# Substitutions in a minibinder against a bacterial cytoplasmic protein

The target was a bacterial cytoplasmic protein.

Target sequence: MIVGIIRLRVKLPESHSLKGKRRVVKSLIGQVRSHFNVAISEIALNDVWQRAEIGISAIGNSHPIMNSVLDKIMEFIERTYLVEIIDTDIEIIHMGK

Starting minibinder sequence: DKESDRAIVSLILQNIQQFAKDFPELVKLHDELAELHKKDELTSNQQKAYLKEYLANIPEGQKKLKEAVEAIIRALKFFMRQ

Predicted complex (target, then binder):
């Protein structure tokens, strides 16, 4: 069993209020959750209008498939045009041999 | 930051729930931690301590369950890093 973990920092250049930012981030999270079997939340920068940090966790059984799934999540996020990805930090945890 | 800390706890609860599909023992663990989270009585540090104690009490013969809990703890540590 393999766990894939992403920390994303994103920019929301069109955001002009905390309320507007929260709406966009919730929409993004909902879209990701509906298309991928992942755990996802905004984990930092909650009070910053034009930035968010998003945590994602996925479980799988194959390293190549996990890499593909993580890449597809990132591509999906980009294609929403809701956010610009500034930085990513990724870890894949292999359980057992 | 309190809001960020609660979000990390919530993310890990979702992660535990995903593992519970293959490890039914984790359903009770999830429910206990989720109740504390609902009451605003669980920080990320407390969740980590709870998971480490849970791991320490898993019988040696349940190797795959131990590995799953270790992976959850590592995921929690990853998100707690700034």

All structures and binding outcomes described here were computed, not measured.

## Helix 1 against the target's strands

The first variant carried L11S in binder helix 1, where the leucine had rested against target A39, I40, S41 and G55. Predicted affinity decreased sharply, and the starting design was retained. The model could not place the variant on the target with confidence, which suggests that a small, polar serine could not replace the leucine's nonpolar packing against these strands.

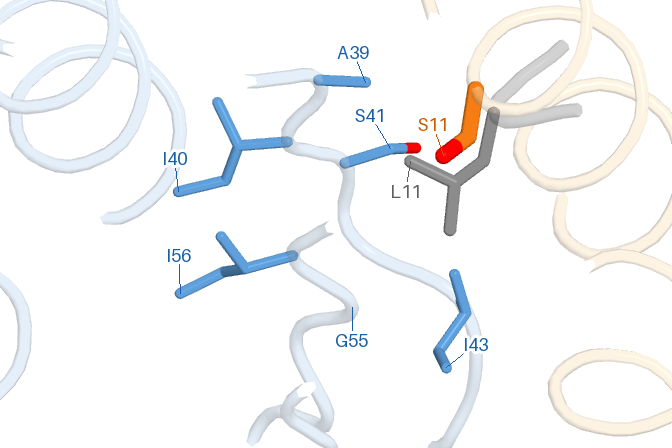
Binder L11S, with the old side chain in gray, the new one in orange and target residues, including A39, I40, S41 and G55, in blue. In every panel, a dashed line is a polar contact in that particular model; some don't hold up in repeat predictions, and the text doesn't count them.

N15S shortened a binder side chain that had formed a hydrogen bond with target S57. Predicted affinity was essentially unchanged, and the substitution was not kept. Serine also bonded to S57, so the two polar residues appeared interchangeable here.

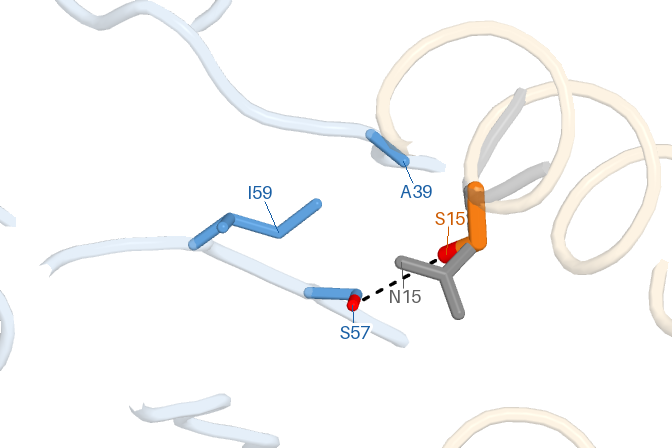
Binder N15S beside target A39, S57 and I59.

## Helices 3 and 4, and helix 1 near target N37

The next variant combined N45E, at a helix 3 position with no persistent target contact, and A75V, at a helix 4 position touching target I5. By the model it was more likely to bind, and both substitutions were carried forward. Binder E45 still had no steady partner and V75 stayed against I5, while binder F79 gained contacts with target I6 and R7. The larger valine may have improved the fit of helix 4, although neither substitution was tested alone.

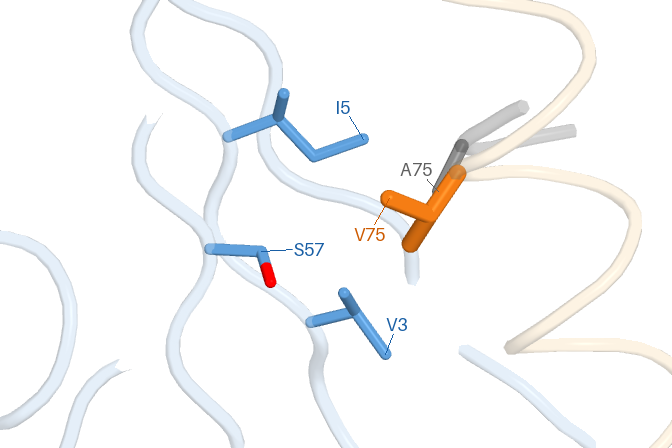
Binder A75V with target V3, I5 and S57.

In helix 1, Q18L replaced a glutamine that had hydrogen-bonded to the backbone of target N37. Predicted affinity increased, making this the best design so far. The leucine lay against target N37, V38, A39 and I59. Covering this largely nonpolar patch was probably worth more than the lost hydrogen bond.

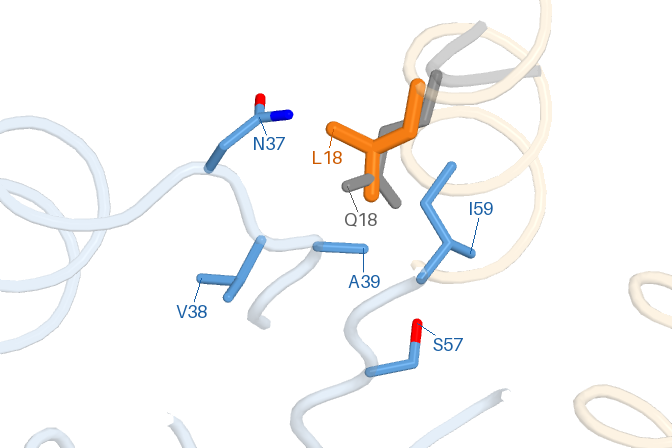
Binder Q18L among target N37, V38, A39 and I59.

## Helices 1 and 4 around the target's sheet and termini

K64E reversed the charge of a helix 4 residue that had only grazed target M1. The variant was about as likely to bind, by the model, as the best design so far, and K64 stayed. Glutamate made equally little contact, so the position was probably too peripheral for its charge to matter.

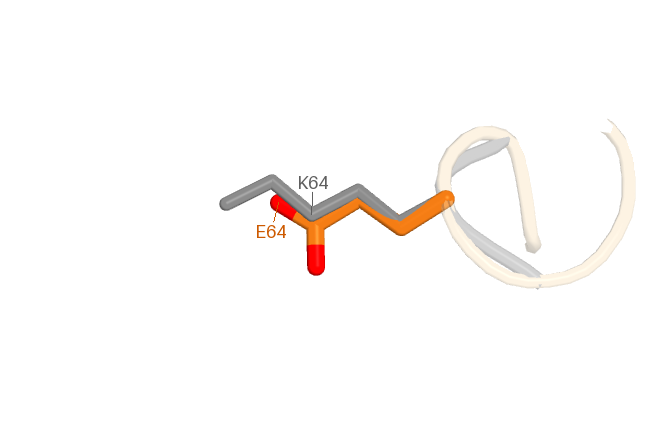
Binder K64E, with no target residue near enough to be drawn.

L18V and F78L were introduced together. Binder L18 had covered target N37, V38, A39 and I59, while binder F78 had lain against target I5, R7, D89 and E91 and formed a backbone hydrogen bond with R7. A large decrease in predicted affinity followed, and the pair was discarded. V18 no longer reached A39, and L78 touched only target I5 and I93, without the bond to R7. Both smaller side chains gave up packing, and either could have caused the decline.

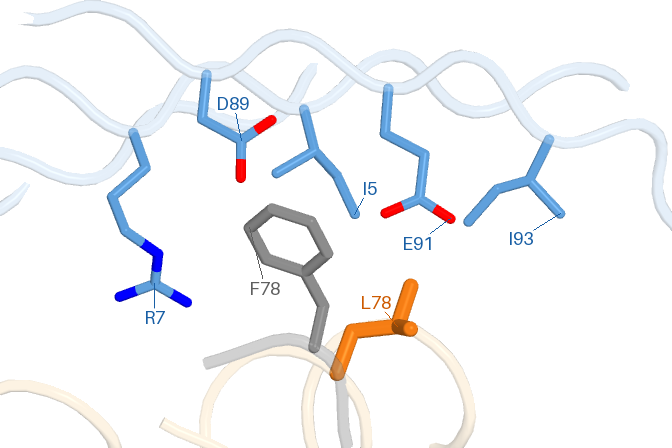
Binder F78L with target I5, R7, D89, E91 and I93.

F19V removed a helix 1 aromatic ring that had contacted target M1 and I59. Predicted affinity held roughly level, and F19 was retained. Valine kept only the I59 contact, but binder E67 gained a hydrogen bond to the backbone of M1, and binder A68 also came against that residue. These gains may have offset the loss of the ring.

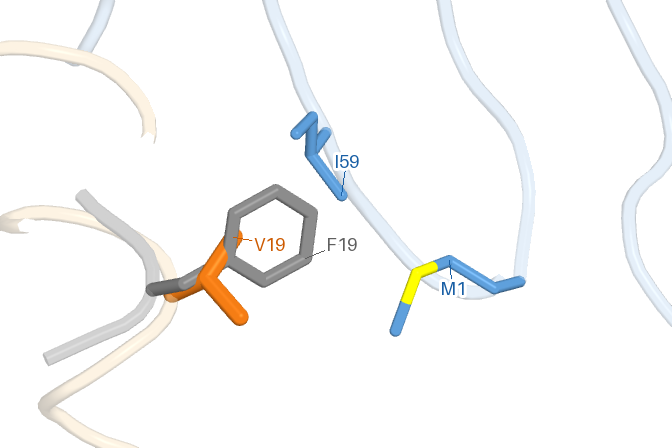
Binder F19V next to target M1 and I59.

In helix 4, A71I enlarged a residue that had touched target M95. The model rated binding about equally likely, so the alanine remained. Isoleucine reached target V3 and I93 as well as M95. Binder F19 also met target V3, binder D22 met target M1, and binder R74 formed a salt bridge with target E91. There was evidently room for a larger side chain, but the added contacts did not explain the flat outcome.

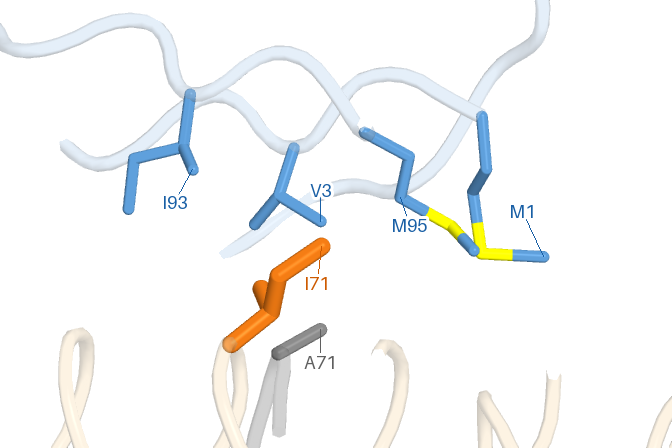
Binder A71I with target M1, V3, I93 and M95.

L18Y put an aromatic residue in place of the binder leucine that had covered target N37, V38, A39 and I59. This variant was much less likely to bind, by the model, and was dropped. Tyrosine hydrogen-bonded to N37 and stayed against N37 and I59, but lost V38 and A39. Its long, flat side chain probably fitted the nonpolar patch less well than leucine did.

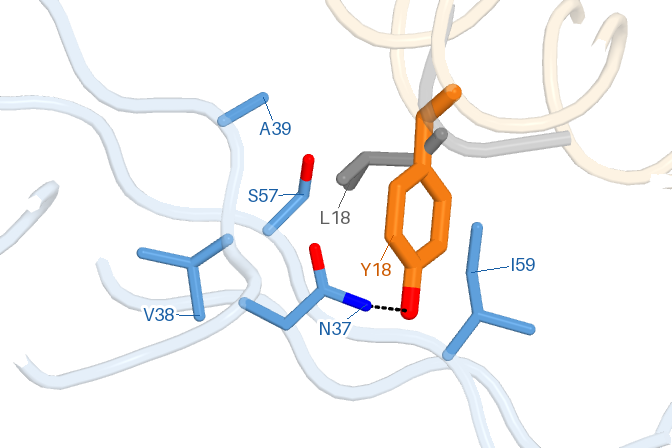
Binder L18Y beside target N37, V38, A39 and I59.

E67D shortened a helix 4 glutamate that had contacted target M1, M95 and G96 and hydrogen-bonded to the G96 backbone. Predicted affinity increased, and D67 joined the best design so far. Aspartate kept the negative charge but touched only M95, so the contacts offered no clear reason for the gain.

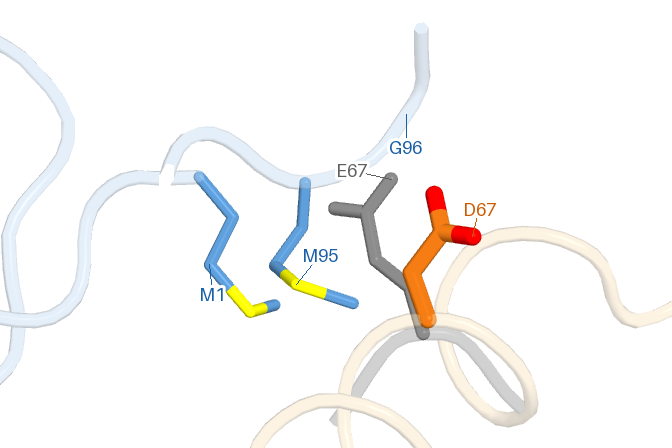
Binder E67D near target M1, M95 and G96.

## The target's central strands and C-terminal segment

Another variant paired L11Y with A68V. Binder L11 had sat against target A39, I40, S41 and G55, and binder A68 against target M1. By the model, binding became far less likely, and neither substitution was kept. Tyrosine retained the leucine's partners, added target I43 and I56, and hydrogen-bonded to target I56 and S57, while V68 left M1 and merely brushed target M95. Elsewhere, binder Q14 lost its hydrogen bond to S41, and binder F79 lost contact with target I6. The bulky tyrosine may have disturbed its neighbors, but its effect could not be separated from that of A68V.

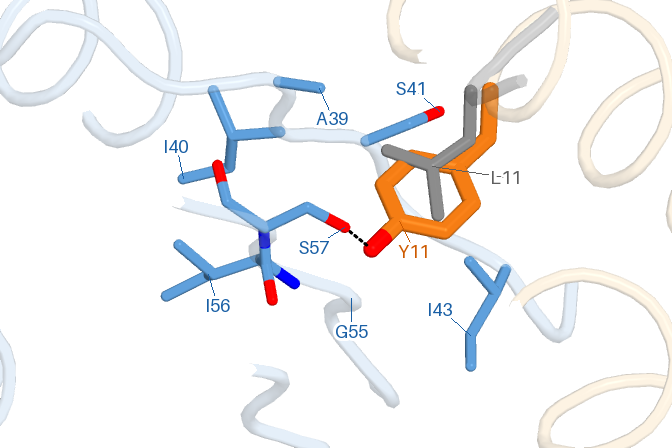
Binder L11Y with target A39, I40, S41, I43, G55, I56 and S57.

R74K exchanged one positive residue for another in helix 4, where arginine had leaned on target I93 and M95. There was no appreciable change in predicted affinity, and R74 was retained. Lysine touched I93 alone, suggesting that this position's contact with M95 contributed little.

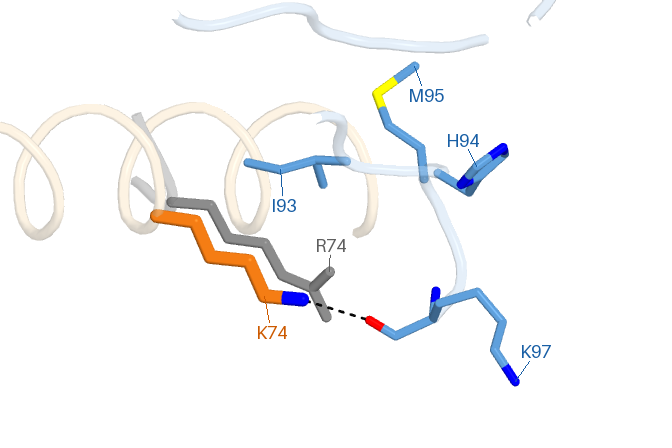
Binder R74K alongside target I93, H94, M95 and K97.

R74K was then combined with L18Q, altering both the arginine against target I93 and M95 and the leucine over target N37, V38, A39 and I59. Predicted affinity decreased, leaving the best design so far in place. K74 again touched only I93. Q18 regained its hydrogen bond to the N37 backbone and contacted V38, A39 and I59, while binder F23 lost contact with target M1. Because R74K alone had been neutral, L18Q was the likely cause, consistent with a polar amide suiting this patch less well than leucine.

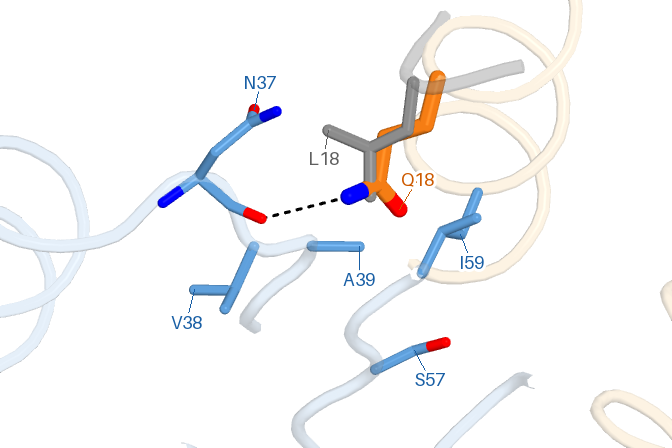
Binder L18Q among target N37, V38, A39 and I59.

Q14V was tested with D67Y. Binder Q14 had touched target A39 and hydrogen-bonded to target S41 and the I40 backbone, and binder D67 had rested on target M95. The variant was far less likely to bind, by the model, and was set aside. Valine kept the A39 contact but had no polar side-chain group to form the hydrogen bonds, and Y67 met target G96 instead of M95. Losing those bonds was a plausible cause, although the bulky, uncharged tyrosine may also have contributed.

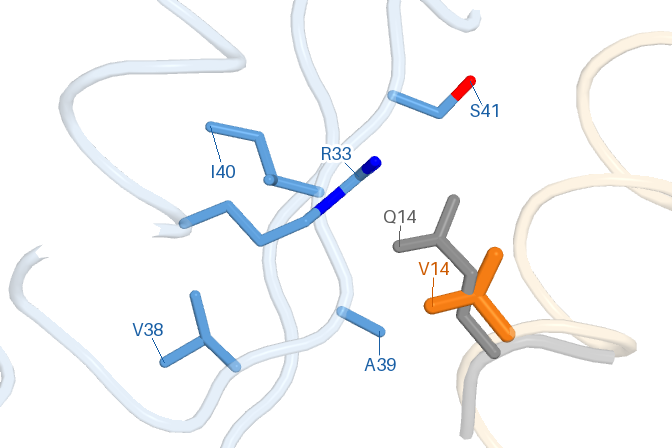
Binder Q14V with target R33, V38, A39, I40 and S41.

N15L placed a nonpolar side chain where the binder's asparagine had hydrogen-bonded to target S57. The model found this variant more likely to bind, and it became the best design so far. Leucine made only glancing contact with target A39, S57 and I59, too little to explain the gain. Its greater tendency to form a helix may have helped, and the hydrogen bond was apparently dispensable.

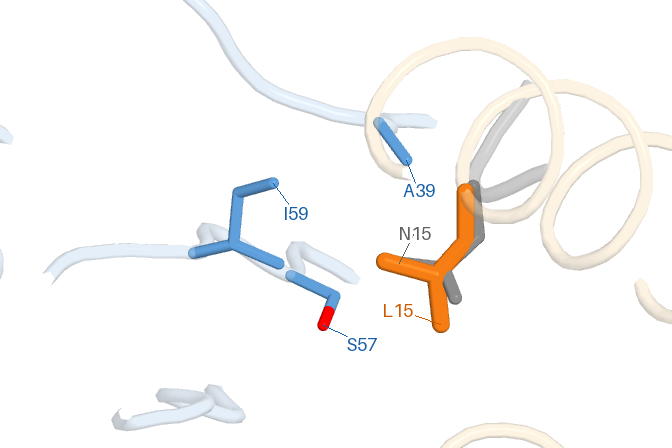
Binder N15L beside target A39, S57 and I59.

In helix 4, F79Q replaced a ring that had lain across target I5, I6, R7, I43 and G55. Predicted affinity decreased steeply, and F79 was retained. No reliable binding arrangement emerged for the variant. A flexible, polar glutamine probably could not stand in for a broad aromatic surface on this mostly hydrophobic part of the sheet.

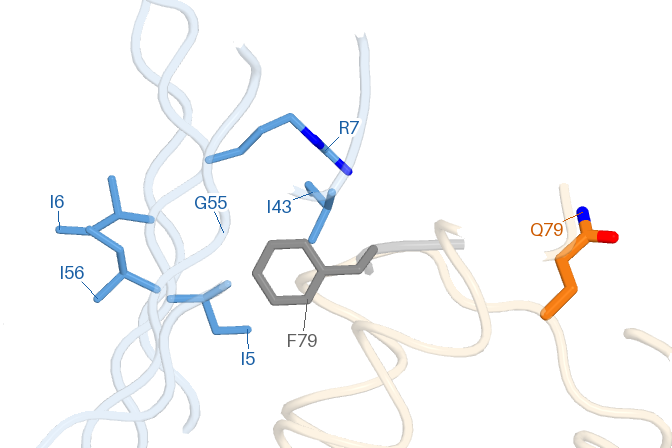
Binder F79Q, laid onto the earlier design's pose, with target I5, I6, R7, I43 and G55.

## The whole interface

The best design overall carried N15L, Q18L, N45E, E67D and A75V. Its predicted affinity was far higher than that of the starting design, and its interface was modelled with confidence.

Final minibinder sequence: DKESDRAIVSLILQLIQLFAKDFPELVKLHDELAELHKKDELTSEQQKAYLKEYLANIPEGQKKLKDAVEAIIRVLKFFMRQ

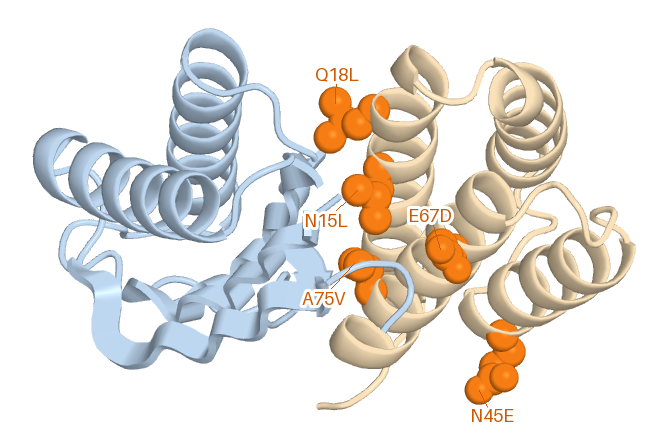
The final complex, with the target in pale blue, the binder in pale orange and the side chains that differ from the start as orange spheres.

The predictions favored a binder that laid hydrophobic side chains from helices 1 and 4 across the target's strands. The clearest anchors were binder L11, against target A39, I40, S41 and G55, and binder F79, against the patch around target I5 and I43. At binder position 18, leucine was preferred to glutamine or tyrosine for covering target V38, A39 and I59. The hydrogen-bonding Q14 and aromatic F78 of the binder also appeared worth preserving, although each was changed only alongside another substitution.

Around this core, the model preferred leucine at binder position 15, aspartate over glutamate at 67, and V75 together with E45. Binder positions 19, 64, 71 and 74 tolerated the substitutions tried without benefiting from them. The predictions argued against polar replacements such as serine at 11 or glutamine at 79, and against trading a close nonpolar fit at 18 for a hydrogen bond. Extra bulk and added contacts did not by themselves ensure higher predicted affinity.